Nanobody candidates against a thioredoxin family protein

The target is a thioredoxin family protein from Rhodococcus, possibly a single domain of it.

Target sequence: MTPDEFTQREFTQRIIQSPRPSIVVFGITEERTTRDTVQAAREFATGTTYRVHVIDIGHSAELAEEFLIMASPTIVVIHQGTPVAQATGSQSVEEIARLTAGAAQ

Starting nanobody: QVQLQESGGGLVQPGGSLRLSCAASGSTISIYWVGWYRQAPGKQREPVAISLTDGSTEYAEPVKGRFTISRDNAQNKVYLQMNSLKPEDTAVYYCWLLSLRRVSASWGQGTQVTVSS

Predicted complex (target, then binder):
Amino acid sequence: MTPDEFTQREFTQRIIQSPRPSIVVFGITEERTTRDTVQAAREFATGTTYRVHVIDIGHSAELAEEFLIMASPTIVVIHQGTPVAQATGSQSVEEIARLTAGAAQ
Amino acid sequence: QVQLQESGGGLVQPGGSLRLSCAASGSTISIYWVGWYRQAPGKQREPVAISLTDGSTEYAEPVKGRFTISRDNAQNKVYLQMNSLKPEDTAVYYCWLLSLRRVSASWGQGTQVTVSS
Repeated sequence: MTPDEFTQREFTQRIIQSPRPSIVVFGITEERTTRDTVQAAREFATGTTYRVHVIDIGHSAELAEEFLIMASPTIVVIHQGTPVAQATGSQSVEEIARLTAGAAQ
Repeated sequence: QVQLQESGGGLVQPGGSLRLSCAASGSTISIYWVGWYRQAPGKQREPVAISLTDGSTEYAEPVKGRFTISRDNAQNKVYLQMNSLKPEDTAVYYCWLLSLRRVSASWGQGTQVTVSS
């Protein structure tokens, strides 16, 4: 199953316009580090208001360039149209929790 | 850092029109997603209209067909043409700018739009 292409329009509709906060994982989805981070993000989000979005940087190159995504994975936390936290590299559930807790400030 | 200055708010009757303007300084808007949010009394701030760097636009459902966002990259301004205004459009309207490269957003101070008979 190939990842869907994520355009600027889809990012806006599904993430920027969302009333819920988002954890966006950019990465090469075939890489273990990206898959592990996605799994950690989904585990963290269970029972919260967060939505998790996965954007394959090979299939969404325009968006990856717009964000200057230079590492796989890269995680961006977005609240109400505002990016509030970012991290690069593989992330555990605890690291994602810490990232989102800092962003609530 | 980009600074945003809004103007054009005011009191208008139902069915009327207003044009909001947002002057940006500190950088050219051509490299940013720009738009308008609004916050009505007792409600969360919500997106209204967004202009993307690929030339496309997005609108919230309640304003489709009535509001038009545009940008003037040469004058570094963003506009919101608001037609067929309704009382439910009453809100503080905020200019918004998203720097994808810096992963940050900028907000104006807001301009009040009041639609009342």

Every structure here is a computed model, and every outcome is a prediction drawn from such models, not a measurement. Residues are numbered straight along each chain, not by an antibody scheme.

The first candidate makes three swaps in the binder's third binding loop, CDR3: L100->A, R101->G and S104->R. Predicted affinity falls. In the starting design, L100 rests against the target's E66 and F67, while R101 shares a backbone-to-backbone hydrogen bond with E66 and lies against L68. In the new model the whole binder sits differently: A100 touches T82, G101 bonds to the backbone of G81, and R104 reaches Q8 and E66. Alanine offers far less greasy surface than leucine, which may be part of the cost, but the three swaps cannot be separated. The starting design stays the working design.

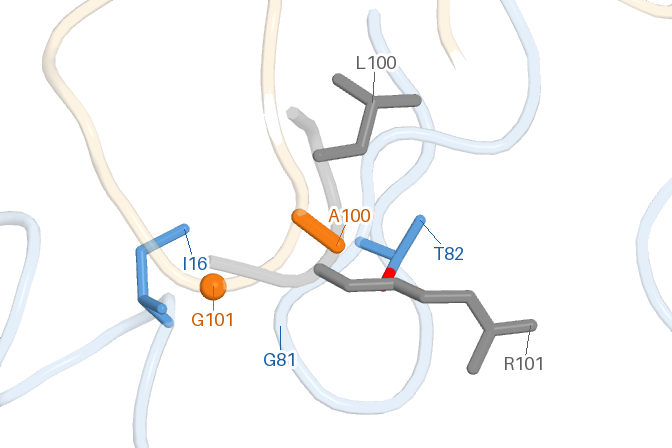
L100->A and R101->G with target residues I16, G81 and T82; the old side chains are gray, the new ones orange and the target blue, with the old binder laid onto the new pose. In every panel, a dashed line is a polar contact in that particular model; the text goes by what most predictions agree on, which may be fewer bonds.

The next candidate carries one swap, V103->L, also in CDR3. Predicted affinity stays about level. V103 touches only P83 on the target; L103 keeps that contact and adds F67, V76 and Q86. The longer side chain suits this mostly greasy patch, yet the added contacts bring no predicted gain. The working design is unchanged.

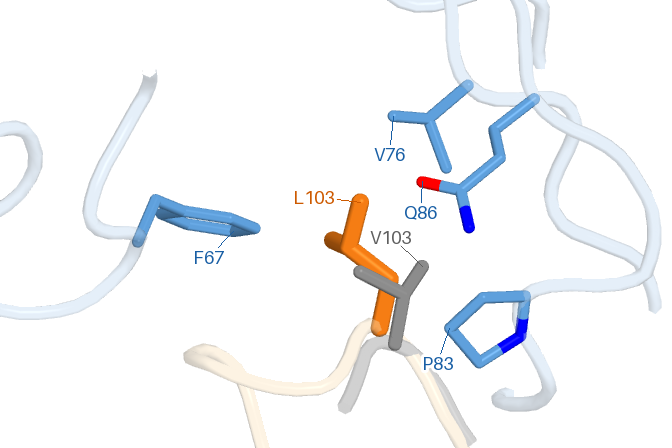
V103->L beside target residues F67, V76, P83 and Q86.

Three neighbours in the second binding loop, CDR2, change together: L52->F, T53->S and D54->T. Predicted affinity drops steeply, and the model no longer settles on a way for the binder to dock, so there are no new contacts to compare. Before the swaps, L52 and D54 lie against Q8, and T53 hydrogen-bonds to Q8 and E66. Bulky phenylalanine may fit poorly where leucine meets polar Q8, though no single swap can be blamed. The starting design is kept.

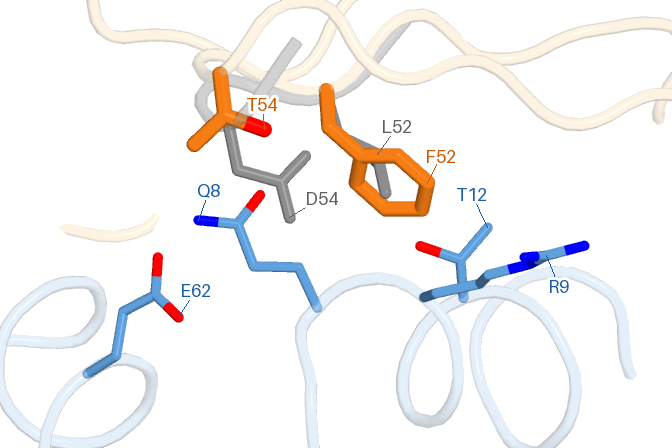
L52->F and D54->T near target residues Q8, R9, T12 and E62, with the variant laid onto the earlier design's pose.

Now A105->L, a single swap near the end of CDR3. This candidate is predicted to bind far more weakly, again without a dependable docked model. A105 is a small residue resting on T82 of the target. Leucine is much larger, and the likeliest reason for the fall is that there is no room for it there. The swap is dropped.

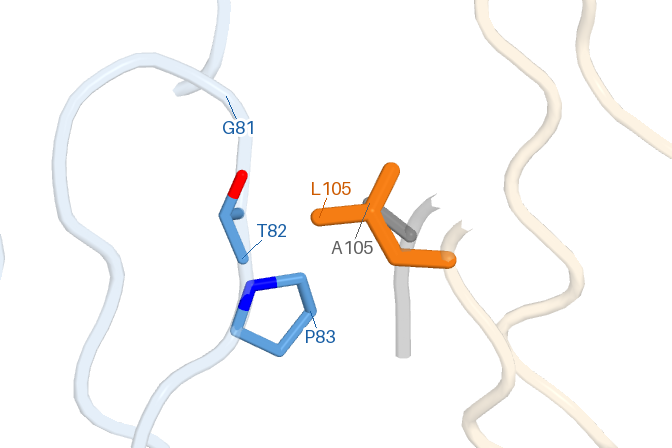
A105->L near target residues G81, T82 and P83, with the variant laid onto the earlier design's pose.

L98->Y is the only swap in the following candidate, in the middle of CDR3. The predicted loss is large, and the binder's placement on the target becomes uncertain. L98 is a greasy side chain against P83. Tyrosine brings a ring and also a polar hydroxyl, and that hydroxyl may be unwelcome beside such nonpolar surface. The starting design remains in place.

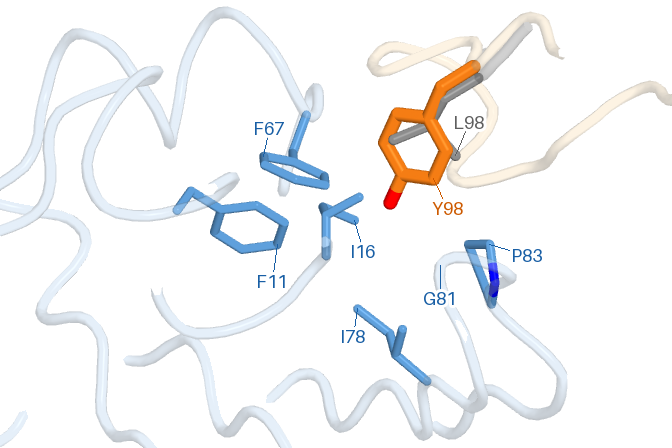
L98->Y with target residues F11, I16, F67, I78, G81 and P83.

The next candidate combines I31->R and Y32->N, both in the first binding loop, CDR1, with V103->L in CDR3. It is predicted to bind far more tightly and becomes the working design. Neither position 31 nor 32 steadily touches the target, before or after. L103 touches F67 and P83, while R101 gives up its backbone bond with E66. Since V103->L alone leaves the prediction level, the gain seems to need at least one of the CDR1 swaps, but the contacts don't show why.

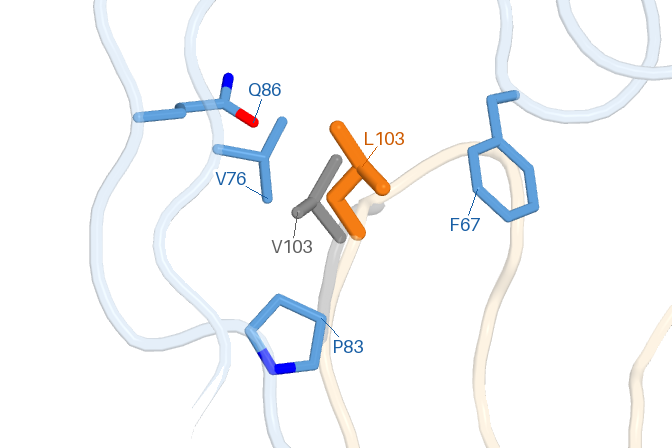
V103->L with target residues F67, V76, P83 and Q86.

On this new background, D54->N is tried alone in CDR2. Predicted affinity falls. The swap removes a negative charge and little else in size, and N54 still lies against Q8 and keeps its backbone hydrogen bond to it. Next door, however, T53 loses its own backbone bond to Q8, and L52 lets go of R9. Those losses may outweigh a new touch between L103 and Q86. D54 stays.

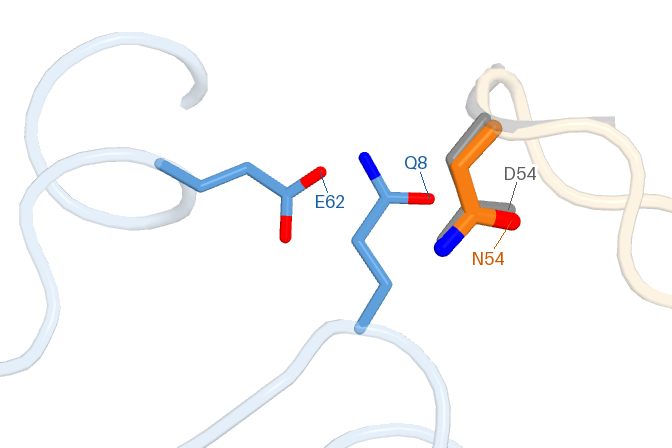
D54->N beside target residues Q8 and E62.

T53->S, D54->N and L100->F come as a set. Predicted affinity collapses, and no reliable docked arrangement emerges. In the working design T53 and D54 both hydrogen-bond to Q8, while L100 lies against E66 and F67. D54->N alone brings a smaller predicted loss, so the other two swaps, singly or together, probably add to the damage; which one matters more stays open. None is carried forward.

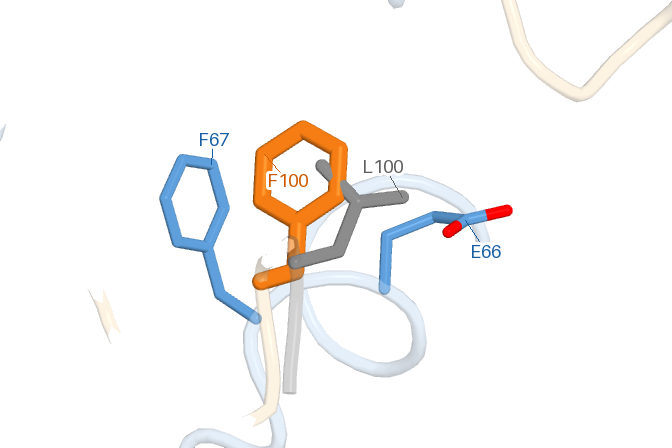
L100->F with target residues E66 and F67.

Two CDR3 swaps follow, L98->N and L103->E. The candidate is predicted to bind much more weakly, with its pose on the target left unresolved. Both leucines touch P83, and L103 also touches F67. Asparagine is polar and glutamate charged, so a plausible reason is that both give up greasy contact with a greasy surface. The pair is not separated, and the working design stands.

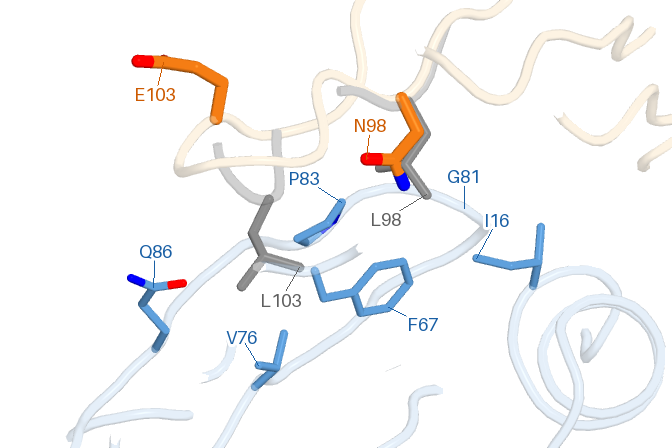
L98->N and L103->E near target residues I16, F67, V76, G81, P83 and Q86, with the variant laid onto the earlier design's pose.

S104->V is a single swap in CDR3. The prediction hardly moves. Serine only grazes P83, and valine does the same, so trading a small polar group for a greasy one changes little at this edge. D54 loses its backbone hydrogen bond to Q8 in the new model, with no visible cost in the prediction. The working design keeps S104.

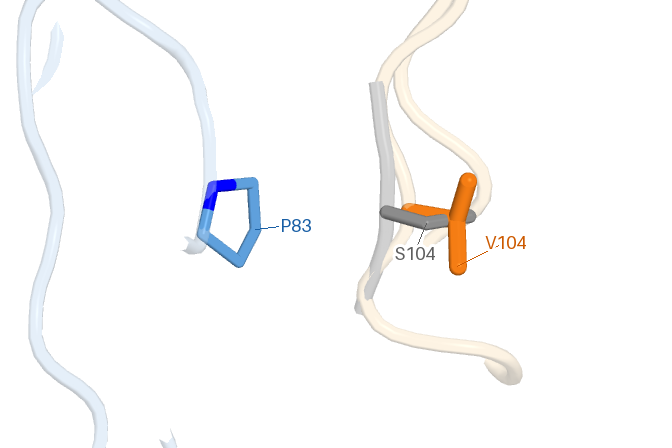
S104->V beside target residue P83.

The next candidate pairs T53->S in CDR2 with L100->H in CDR3. Predicted affinity declines. S53 still hydrogen-bonds to Q8 through its side chain and adds E66, but its backbone bond to Q8 is gone, as is D54's. H100 keeps E66 and loses F67. Histidine is more polar than leucine, which may explain the poorer match to F67, though the share of each swap is unknown. Both are set aside.

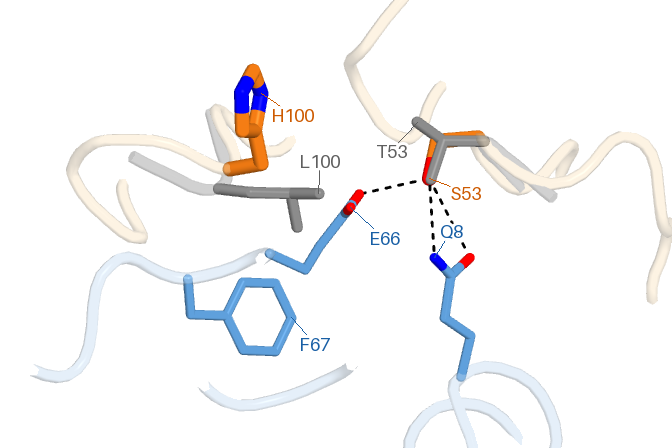
T53->S and L100->H with target residues Q8, E66 and F67.

T57->V in CDR2 joins L98->I in CDR3. This candidate, too, is predicted to bind less tightly. T57 has only a slight touch on R9, and V57 has none; I98 still rests on P83, as leucine does. Elsewhere L52 gains T12, R101 regains its backbone bond with E66, and L103 gains Q86, while W107 loses its hydrogen bond to T82. That lost bond may contribute, but the contacts give no clear account. The working design is unchanged.

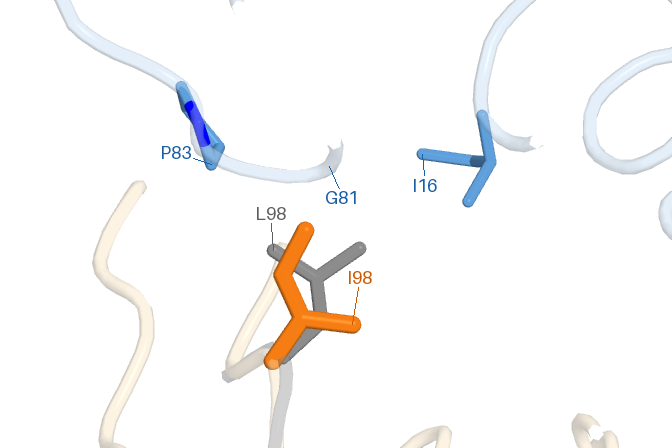
L98->I with target residues I16, G81 and P83.

Three swaps come together next: D54->E in CDR2, and L100->M and S104->R in CDR3. Predicted affinity falls by a wide margin. M100 holds the same contacts with E66 and F67 that leucine has, and R104 merely grazes P83, as serine does. E54 still lies against Q8 but loses the backbone hydrogen bond, and its negative charge now sits near the target's E62. Repulsion between these like charges is a reasonable suspect, though not an isolated one. The candidate is rejected.

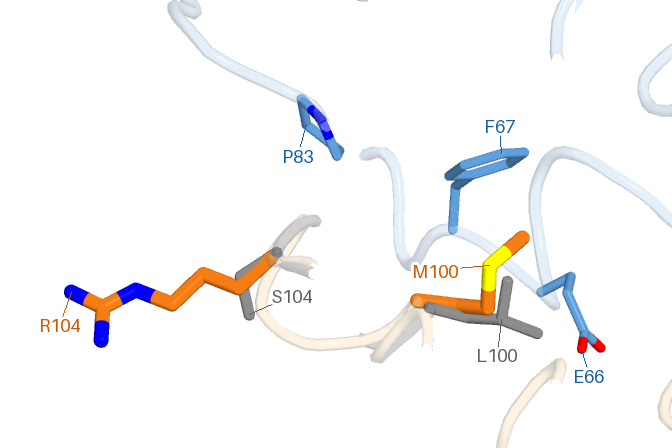
L100->M and S104->R near target residues E66, F67 and P83.

S99->R and L103->F, both in CDR3, make up another candidate. It is predicted to bind more tightly and becomes the new working design. Position 99 has no steady target contact with either residue. F103 keeps L103's contacts with F67 and P83 and adds V76 and Q86. A broad aromatic ring suits a largely nonpolar patch, so F103 may supply the gain, but S99->R is never tested apart from it.

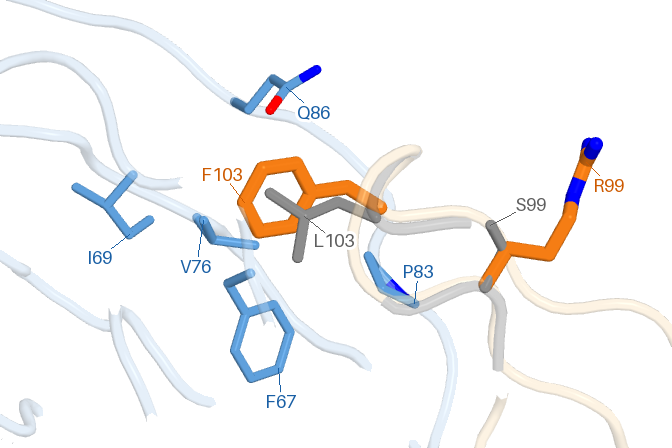
S99->R and L103->F with target residues F67, I69, V76, P83 and Q86.

The next swap is W33->Y, alone in CDR1. Predicted affinity is about unchanged. W33 hydrogen-bonds to Q8 and lies against Q8, F11, L63 and F67. Y33 keeps the bond and the contact with Q8, touches I16, and loses the other three. Meanwhile Y37 gains a hydrogen bond to the backbone of I16, L52 gains T12, and D54 moves off Q8. These gains may offset what the smaller ring gives up. W33 is retained.

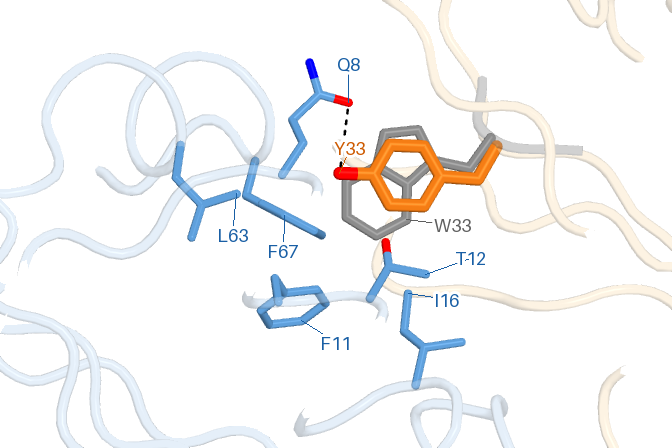
W33->Y with target residues Q8, F11, T12, I16, L63 and F67.

T53->D in CDR2 arrives with R101->Q and F103->R in CDR3. The predicted loss is severe, and the model cannot place the binder with any assurance. T53 had hydrogen bonds to Q8 and E66, R101 lay against L68, and F103 covered F67, V76, P83 and Q86. Putting charged arginine where a greasy ring sat is the plainest mismatch, although the three swaps are not tested apart. All are discarded.

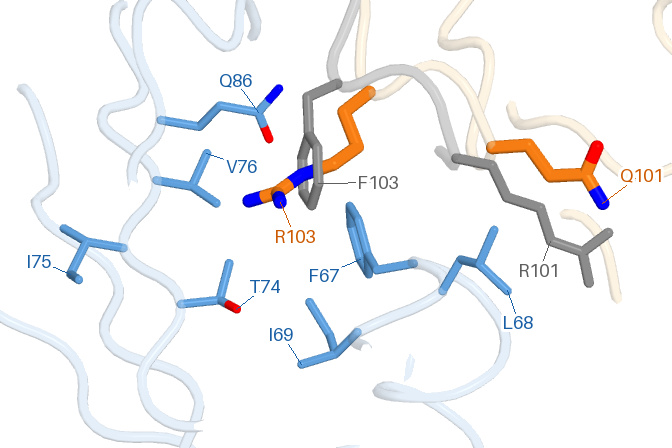
R101->Q and F103->R near target residues F67, L68, I69, T74, I75, V76 and Q86, with the variant laid onto the earlier design's pose.

L98->F is tried alone in CDR3. Predicted affinity rises, and this becomes the working design. F98 keeps leucine's contact with P83 and adds I16, so the larger nonpolar side chain probably covers more greasy surface. Around it, W33 gains T12 and loses L63, Y37 bonds to the backbone of I16, and I50 shifts from T12 to Q17. T53 gives up its backbone bond to Q8, a loss the prediction appears to absorb.

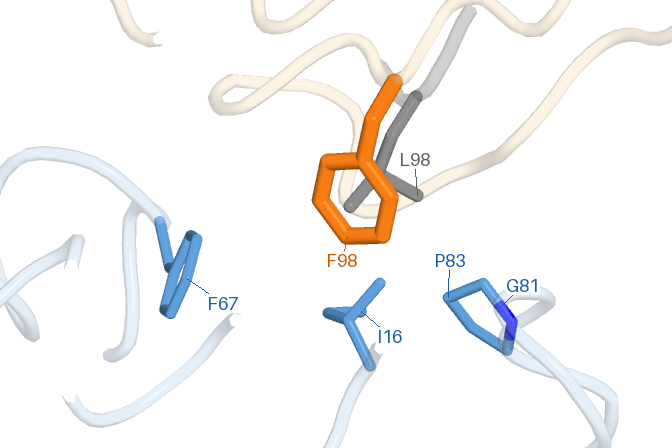
L98->F with target residues I16, F67, G81 and P83.

V34->M, a single swap in CDR1, leaves predicted affinity essentially where it was. Neither valine nor methionine at this position steadily touches the target, and no other contact changes. With both side chains nonpolar and away from the interface, a flat result is unsurprising. V34 stays.

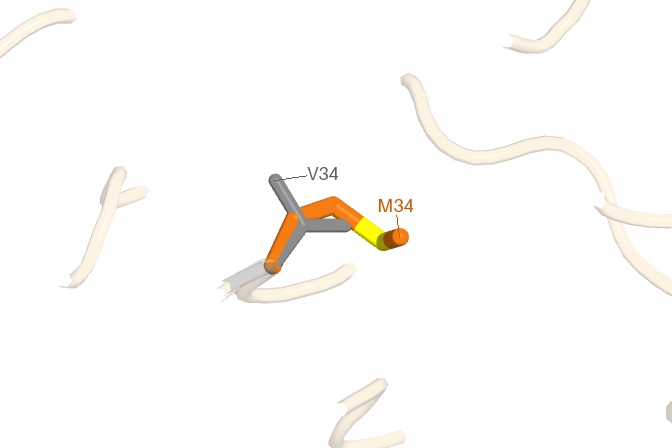
V34->M, with no target residue close enough to be drawn.

One more candidate combines W33->Y in CDR1 with L100->F and A105->G in CDR3. It is predicted to bind far more weakly. Y33 holds on to Q8 but loses F11, T12, I16 and F67. F100 keeps E66 and F67, while G105 is left grazing T82 and P83. W33->Y alone was neutral on an earlier design, so the fall may come from the other swaps or from the combination. Glycine's lack of a side chain may matter, but this set cannot prove it. The working design is kept.

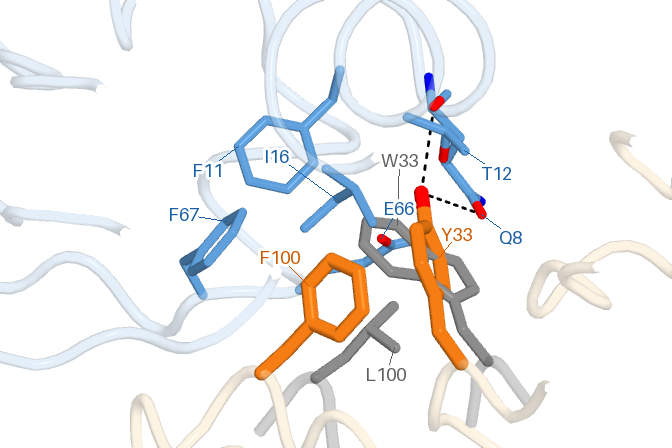
W33->Y and L100->F with target residues Q8, F11, T12, I16, E66 and F67.

The overall best is therefore the design that L98->F completes. It differs from the start by I31->R, Y32->N, L98->F, S99->R and V103->F, and is predicted to bind far more tightly than the start.

Final design: QVQLQESGGGLVQPGGSLRLSCAASGSTISRNWVGWYRQAPGKQREPVAISLTDGSTEYAEPVKGRFTISRDNAQNKVYLQMNSLKPEDTAVYYCWLFRLRRFSASWGQGTQVTVSS

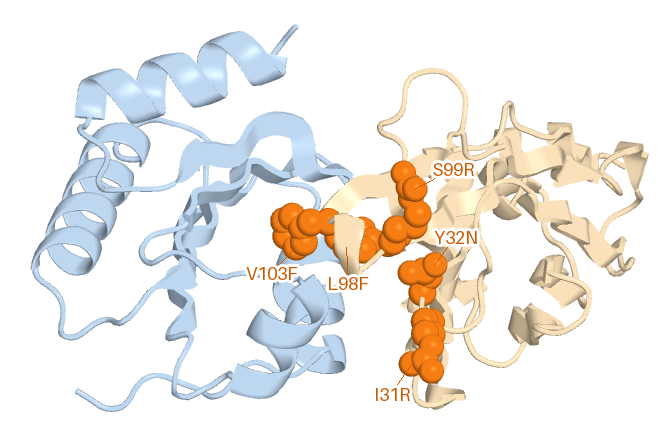
The whole final complex, with the target pale blue, the binder pale orange, and the side chains that differ from the start shown as orange spheres.

What the predictions favor on this target is a greasy CDR3 flanked by polar contacts from CDR2. Position 103 faces F11, F26, F67, V76, I78 and P83 in the final model and calls for a large nonpolar side chain. Phenylalanine serves in the best design, though it arrived with S99->R; glutamate and arginine each appeared in candidates that fell sharply. Position 98, against I16 and P83, favors phenylalanine over leucine. Tyrosine alone did badly there, so a ring is welcome but a polar hydroxyl seems not to be. Isoleucine and asparagine also lost, each alongside another swap.

Position 105 is best kept as alanine: leucine fails alone, and glycine appears in a losing set. At position 100, leucine covers E66 and F67, and no set replacing it did well, though none tested it alone. At 33, an aromatic residue that can bond to Q8 is what the predictions support; tryptophan and tyrosine came out level when compared directly.

In CDR2, D54 deserves keeping, since even the close match asparagine lowers predicted affinity. T53 bonds to Q8, and every set that changed it lost, but always in company. E58 pairs its negative charge with the target's positive R9, while W96 and W107 hydrogen-bond to G81 and T82; these three were never varied, so their importance is inferred from contacts alone. Finally, R31 and N32 came in with a large predicted gain without touching the target, a reminder that contacts do not explain everything. The main things to avoid are charge in the greasy patch, bulk at 105, and casual changes to the CDR2 residues facing Q8.